# Designing a minibinder for a bacterial DUF1499 protein

How do you cover greasy side chains without stranding the polar groups between them? That is the problem posed by this site on a bacterial DUF1499 domain-containing protein, where leucines and phenylalanines lie among charged residues and loop backbone. All structures here are computed, and each verdict on binding comes from a prediction rather than a measurement.

Target sequence: MLVPVVSLAVQSALARPPATLGVVDGRLAACPQSPNAVSSQTDSSEHYLEPLTFTDEPAEAWQRLKRALAALPRTVVVTETEGYLHAEATSRLFRFVDDVEFLLDKRAKQIEFRSASRVGHSDLGVNRVRIESLRRAFETR

Starting binder, 91 residues: DDEDDDERERRRRRAADIAEFIEIAKFAAAIAQWAARRDSSERRIEAAFRLLLRFMREQGFDDEDARDILRFLSFLFPPDVAERLIREVRR

Folding the sequences together gives this model.
């Protein structure tokens, strides 16, 4: 039993970033069929959460997002380009890695997102809780 | 001085956290092995959940750590069983 536990933790920590990361035609990747992702750009009600909205300047909103992300434990920005950001969030005990992406829509005054786990069939709600926590921090600052 | 004392305290806390993680993993693995025996019944699986939930509550796990453990356990149990675990932890 301990060997499978250690093996799973190592596999999670060494899981490669999926090839689907990034923006194609102004959109983030579709969600997998499994219940281990949430997105603001999906038709799937099971994966859908509303985008982050703002009324201030897009640059200010983007910085507010980055501050909210920096307050999360074990969350590291891996890639940032204009209007796009990818962070890795790692769980404390078993070191599961989730990829969190944000795409700024200046015209709509929204920030689109996708938060998805690299391994496992179910994330037991972790990605949804993460986004809801970020929304609260983003909306109160 | 104070910096050295702070560093020593951080090292002690890290060691305690690692030891706690190992005990959690050992306990979860033992429960999973017991529940996964070929002769397992729904009652045994239910009993394993109750023991895990009691253990996590006694250890003071917050929601994040509980979900972390349950994500790991989801590889050992069917999804509906894992979902019941998360509901009990949140109670």
């Amino acid at each position: 039993m301990l060997v499978p536990v250690v093996s799973l933790a190592v596999q999670s920590a060494l899981a490669r970033p999926p090839a689907t990361l990034g923006v194609v035609d102004g959109r983030l990747a579709a969600c997998p069929q499994s219940p281990n992702a949430v997105s603001s750009q999906t038709d799937s009600s099971e994966h859908y959460l509303e985008p982050l909205t703002f009324t201030d300047e897009p640059a200010e909103a983007w910085q507010r997002l980055k501050r909210a992300l920096a307050a999360l434990p074990r969350t590291v920005v891996v890639t940032e380009t204009e209007g796009y950001l990818h962070a890795e969030a790692t769980s404390r005990l078993f070191r599961f890695v989730d990829d969190v992406e944000f795409l700024l829509d200046k015209r709509a005054k929204q920030i689109e997102f996708r938060s998805a786990s690299r391994v496992g069939h179910s994330d037991l709600g972790v990605n949804r809780v993460r986004i809801e926590s970020l929304r609260r921090a983003f909306e109160t600052r | 001085d104070d910096e050295d004392d702070d560093e020593r305290e951080r090292r002690r806390r890290r060691a305690a956290d690692i030891a706690e993680f190992i005990e959690i993993a050992k306990f979860a693995a033992a429960i999973a092995q017991w529940a996964a025996r070929r002769d397992s019944s729904e009652r045994r699986i239910e009993a394993a959940f109750r023991l895990l939930l009691r253990f996590m509550r006694e250890q003071g796990f917050d929601d994040e750590d509980a979900r972390d453990i349950l994500r790991f356990l989801s590889f050992l149990f069917p999804p509906d069983v894992a979902e019941r675990l998360i509901r009990e932890v949140r109670r």

Each design makes its changes to the best design so far and is compared with it. Changed residues always belong to the binder.

## A15→P + A82→F

Neither A15, in a loop, nor A82, in helix 5, keeps steady contact with the target. Replacing them is predicted to be advantageous, and both changes carry forward.

P15 meets target L93, F82 rests on target L124, and binder P79 now reaches target H121. Covering exposed leucines plausibly helps, though either change could be responsible.

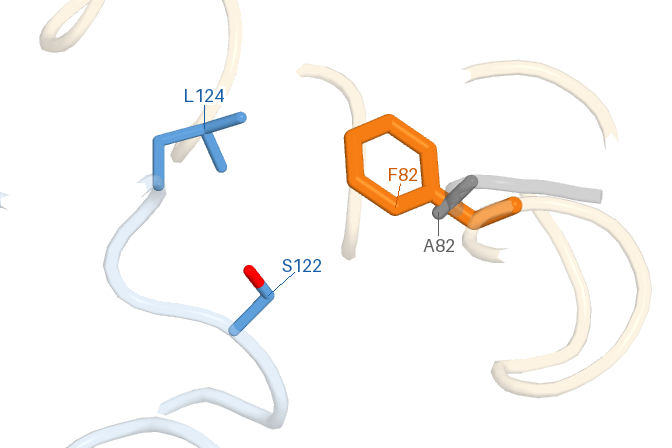
A82→F near target S122 and L124, with the old side chain gray, the new one orange and target residues blue. These views use one predicted model apiece and draw its polar contacts as dashes; the discussion ignores those that don't recur across predictions.

## E64→Q + F72→G

In helix 4, E64 forms a salt bridge with target R74, while F72 nestles among target V5, L8, F94 and F96. This design is computed to be strongly unfavorable.

No reliable pose emerges. Glutamine gives up the charge and glycine probably leaves a hydrophobic cavity, so both changes are suspect.

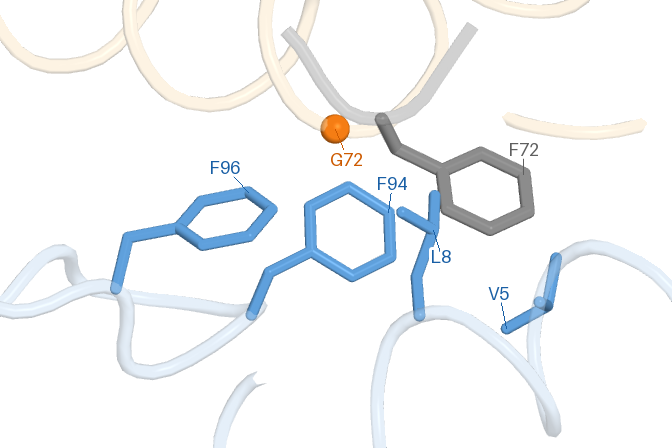
F72→G with target V5, L8, F94 and F96.

## R14→W + D68→L

Loop residue R14 lies against target R92, a like charge. D68, in helix 4, hydrogen-bonds to target S91 and the backbone of R92, L93 and F94. The pair is predicted to be severely damaging.

The binder cannot be placed with confidence. Leucine cannot accept D68's hydrogen bonds, a likely cost, although the tryptophan may contribute.

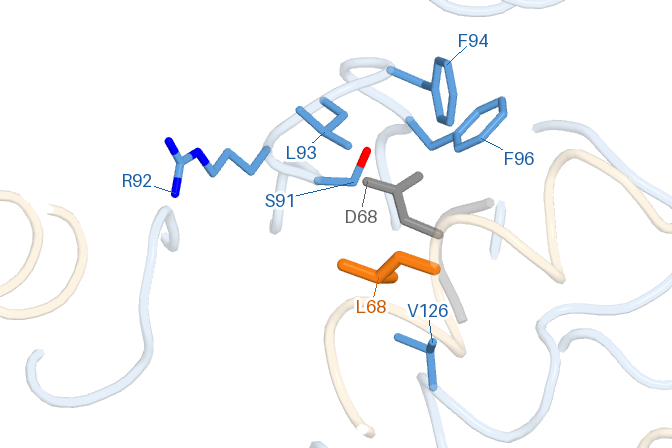
D68→L beside target S91, R92, L93 and F94.

## R14→P + F72→H

R14 neighbors target R92, and F72 fills the patch between the target's N-terminal helix and its phenylalanines. Together the changes are computed to be unfavorable.

P14 only grazes R92. H72 keeps F94 and F96 but loses V5 and L8, and binder F75 slips off L8 and F96. A smaller, more polar ring seems a poorer fit here.

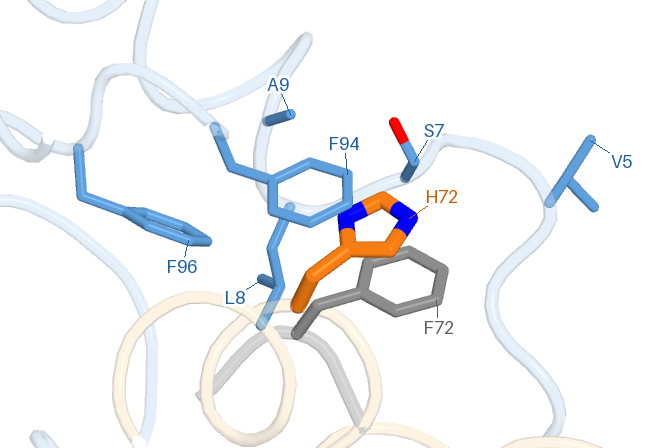
F72→H among target V5, L8, F94 and F96.

## R71→N + F82→A

R71, in helix 4, pairs with target D98, hydrogen-bonds to S117 and lies along F96, D123 and L124. F82 also covers that leucine. The predicted effect is highly damaging.

The model finds no dependable pose. Since the starting binder docked with A82, suspicion falls mainly on asparagine, which lacks arginine's reach and charge.

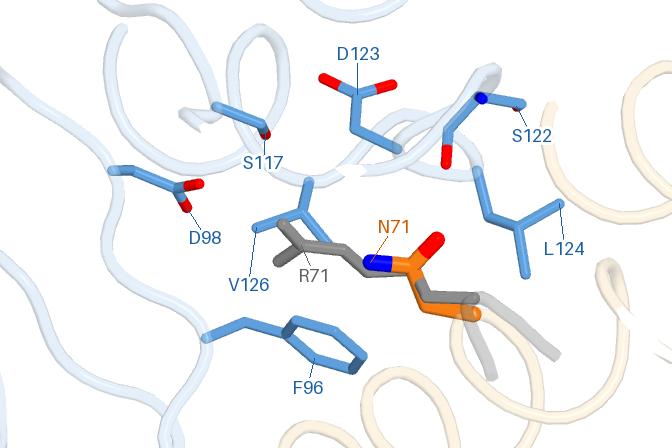
R71→N with target F96, D98, S117, D123 and L124.

## R14→Q + R67→Y

R14 sits by target R92. R67, in helix 4, hydrogen-bonds to the backbone of target L124 and touches L124 and V126. This combination is predicted to be damaging.

Q14 has no lasting contact. Y67 still touches L124 but loses V126 and the hydrogen bond, which may outweigh any relief of repulsion at position 14.

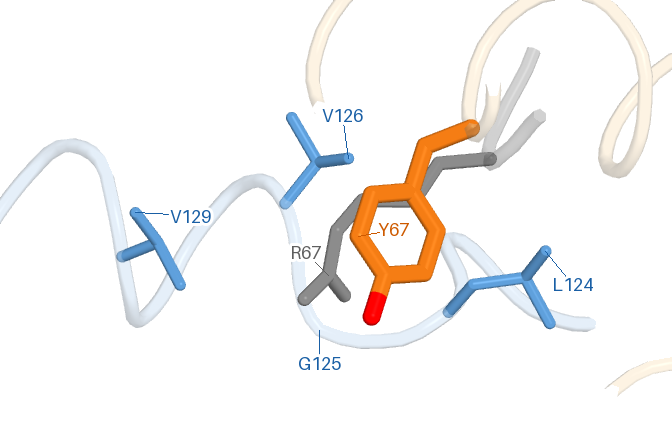
R67→Y near target L124 and V126.

## E64→K + F72→M

E64 pairs with target R74, and F72 occupies the hydrophobic patch around target F94 and F96. The result is computed to be very unfavorable.

The pose is too uncertain to read. Lysine could repel R74, and flexible methionine may be a poor substitute for a flat ring.

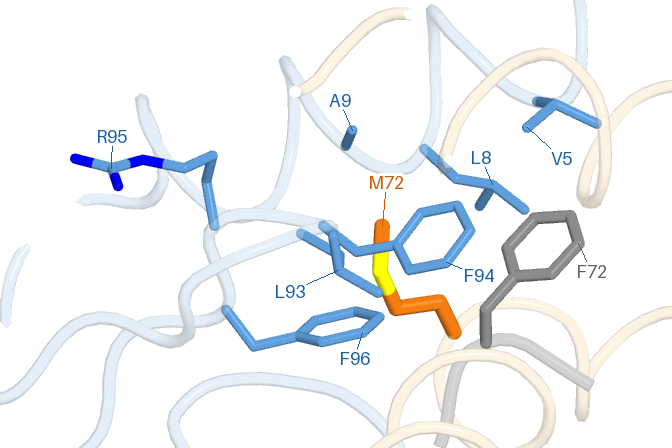
F72→M with target V5, L8, F94 and F96.

## I69→A + L76→N

Both positions are in helix 4, where I69 contacts target L93 and F94 and L76 has no steady partner. The changes are computed to be favorable and join the best design so far.

A69 just brushes F94, and N76 makes no regular contact. The contacts do not explain the gain, but a large side chain appears unnecessary at 69.

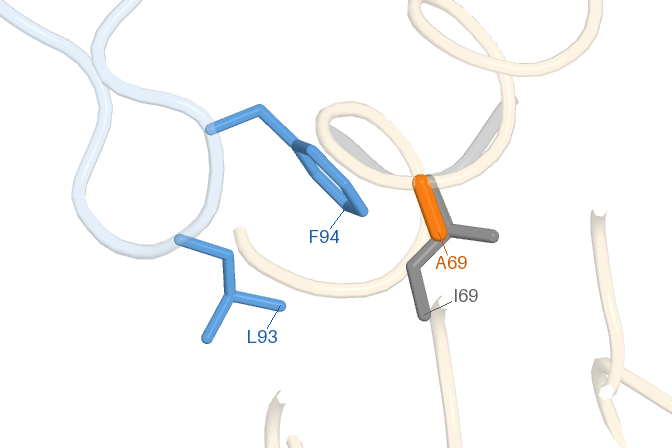
I69→A beside target L93 and F94.

## R11→K + P79→V

R11, in helix 1, has no consistent target contact, while P79, in helix 5, rests against target H121. Changing both is predicted to be very damaging.

K11 stays clear of the target, V79 skims H121 and S122, and binder R67 loses its packing against L124. Proline's rigid backbone may help position this part of the binder.

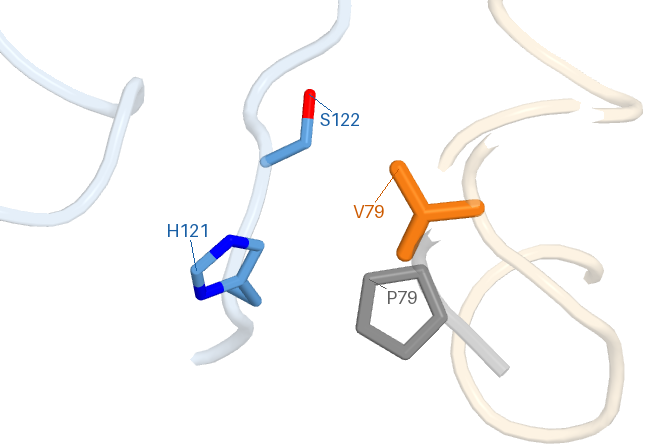
P79→V near target H121 and S122.

## L70→V + F75→L

Along helix 4, L70 touches target L124, and F75 spans target L8, F96, V119 and G120. The computed outcome is strongly unfavorable.

V70 retains L124, whereas L75 keeps only F96. Leucine probably cannot cover the ring's footprint, and contacts gained around target R92 and L93 do not compensate.

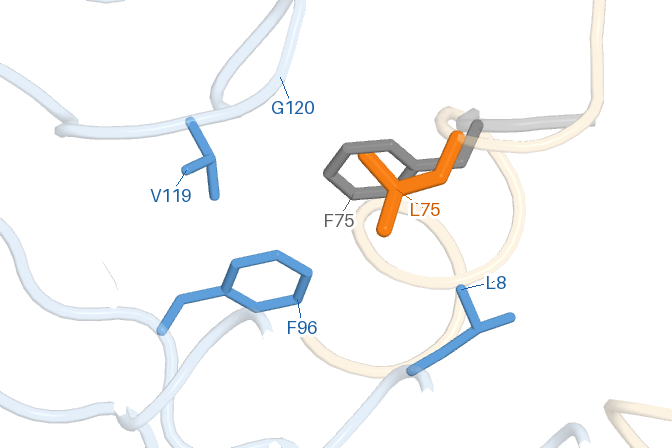
F75→L with target L8, F96, V119 and G120.

## R67→S + F75→Y

R67 holds the target's L124 backbone and touches V126, while F75 bridges target L8, F96, V119 and G120. This design is predicted to be damaging.

S67 hardly reaches its old partners. Y75 keeps L8 and hydrogen-bonds to the G120 backbone, but leaves F96 and V119. The new bond apparently cannot offset the losses.

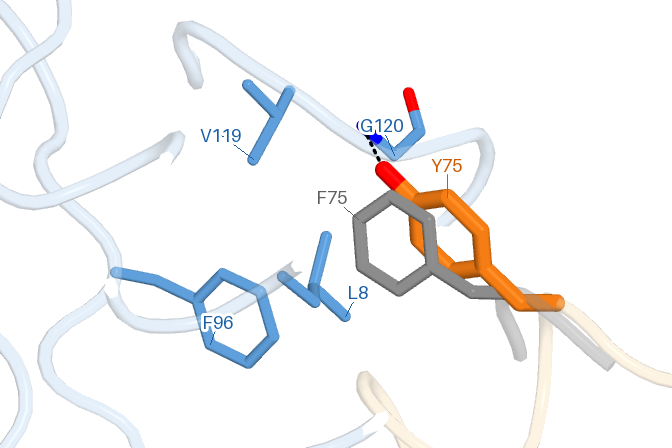
F75→Y among target L8, F96, V119 and G120.

## F21→L + A25→T

In helix 2, F21 lies on target L93 and F94, and A25 touches target V5. The swaps are predicted to be tolerated, with essentially no difference, and are not kept.

L21 retains F94, while T25 lightly touches V5 and F94. This flank seems fairly forgiving.

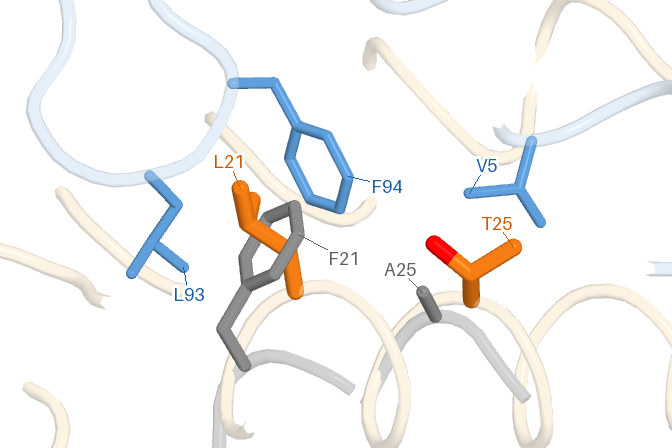
F21→L + A25→T near target V5, L93 and F94.

## R71→M + I86→D

R71 engages target D98 and S117, and I86, in helix 5, leans on target L124. The prediction is that this pair is severely damaging.

No trustworthy pose results. Methionine has length without arginine's polar tip, and aspartate puts charge where a leucine was covered. Either could be costly.

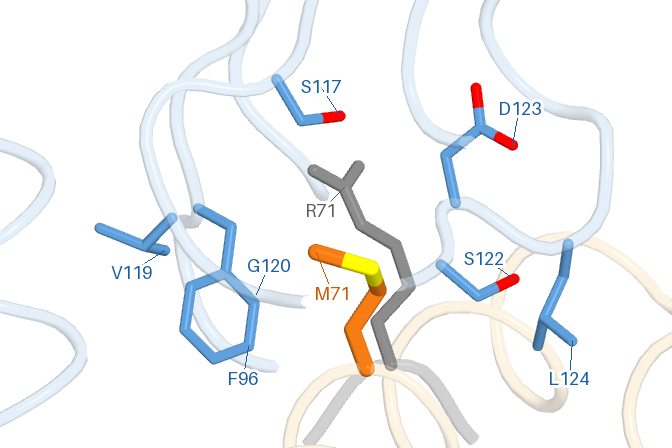
R71→M with target F96, S117, D123 and L124.

## A36→R + R50→Q

Neither A36, in helix 2, nor R50, in helix 3, steadily touches the target. The design is computed to be favorable, making it the best design so far.

The new residues also lack stable target contacts. An effect on the binder's own helices is possible, but the interface offers no explanation.

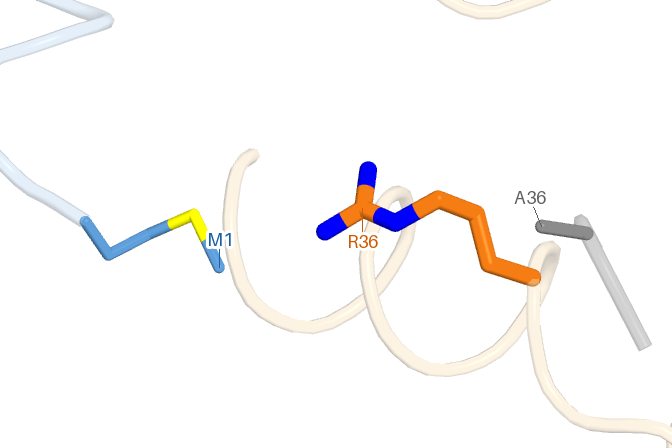
A36→R with target M1.

## F75→V + P79→V

F75 covers target L8, F96, V119 and G120, and P79 sits against target H121. Two valines here are predicted to be highly damaging.

V79 still meets H121, but V75 merely grazes G120, and binder A16 and F61 lose target L93. Valine looks too short for position 75, though the missing proline may matter too.

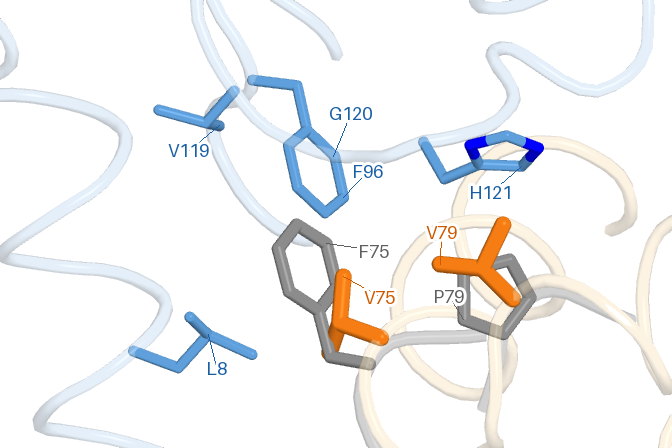
F75→V + P79→V with target L8, F96, V119, G120 and H121.

## R14→L + P79→V

R14 is close to the positive charge of target R92, and P79 contacts target H121. This pairing is computed to be very unfavorable.

L14 skims target R95 and V79 keeps H121, while binder A16 and R67 lose packing on target L93 and L124, respectively. Every design containing V79 fares badly, suggesting that proline's shape matters, although the change is never made alone.

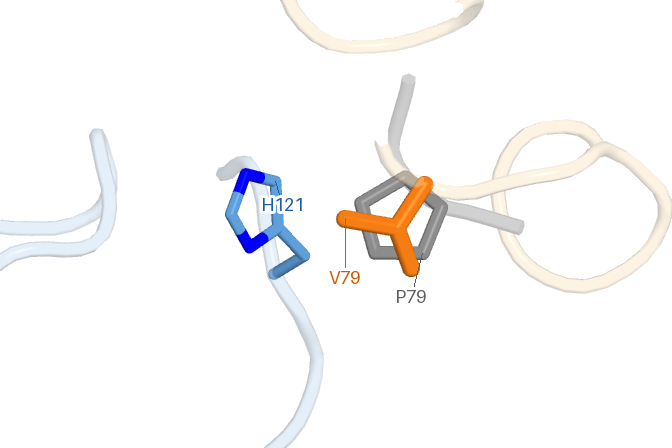
P79→V beside target H121.

## A29→L + S74→D

A29, in helix 2, touches target M1, and S74, in helix 4, brushes target S122. Their replacement is predicted to be strongly damaging.

D74 hydrogen-bonds to the S122 backbone, but L29 loses M1 and the pose shifts. Binder A16, E20 and I24 let go of target L93, R92 and F94, respectively. That displacement probably costs more than the bond provides.

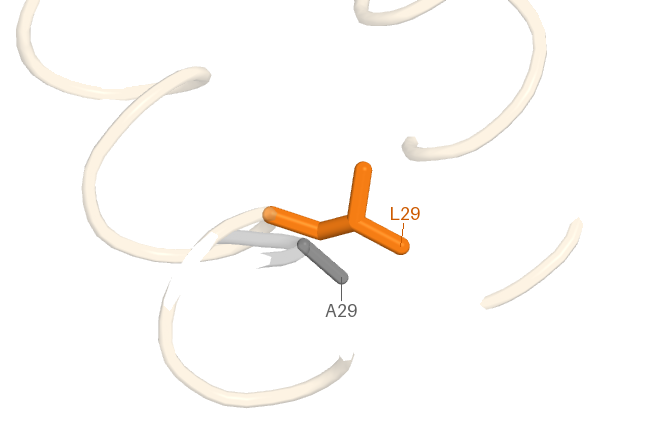
A29→L, with no target residue close enough to be drawn.

## R67→A + F75→Y

R67 grips the target around L124 and V126, while F75 lies across target L8, F96, V119 and G120. The changes are computed to be heavily unfavorable.

A67 loses the backbone hydrogen bond. Y75 keeps its neighbors except L8, and binder E20's salt bridge to target R92 disappears. Every replacement for R67 forfeits that hydrogen bond, a plausible shared cost, though tyrosine may add to it.

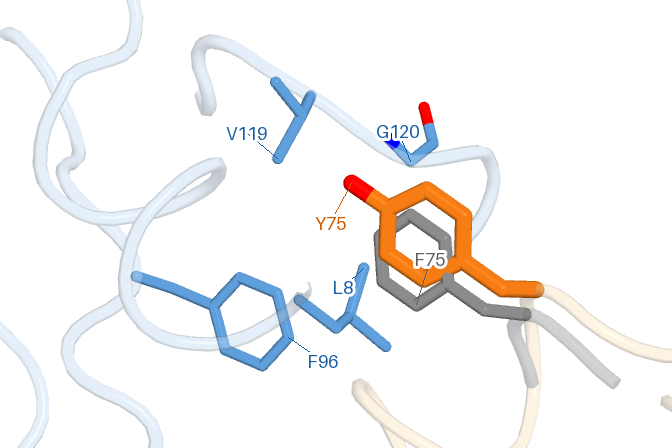
F75→Y near target L8, F96, V119 and G120.

## What this target wants from a binder

The overall best design carries A15→P + I69→A + L76→N + A82→F + A36→R + R50→Q. It is predicted to bind far better than the start, with a confidently modelled interface.

Final sequence: DDEDDDERERRRRRPADIAEFIEIAKFAAAIAQWARRRDSSERRIEAAFQLLLRFMREQGFDDEDARDALRFLSFNFPPDVFERLIREVRR

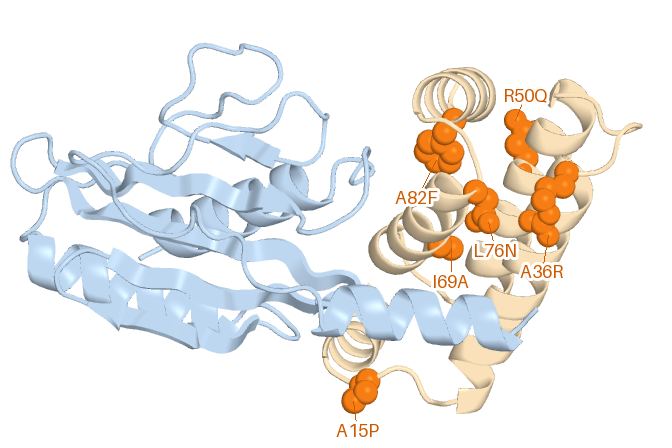
The final complex, with the target pale blue, the binder pale orange and side chains that differ from the start as orange spheres.

The predictions favor an interface built on helix 4, with phenylalanines at binder positions 72 and 75 covering the hydrophobic surface around target L8 and F96. Around them, they favor keeping charged side chains matched to specific partners: D68 for the target's R92–F94 backbone, R71 for target D98 and S117, and R67 for the target's L124 backbone. E64 and D65 complement target R74 and R92.

Binder L70, F82 and I86 supply nonpolar cover for target L124, and proline is preferred at 79, beside target H121. Position 69 can be small, and 21 and 25 allow modest variation.

Because changes come in pairs, individual roles remain inferences. Still, the predictions argue against replacing the central phenylalanines, stripping charge from the polar anchors, or accepting a new hydrogen bond at the expense of established packing.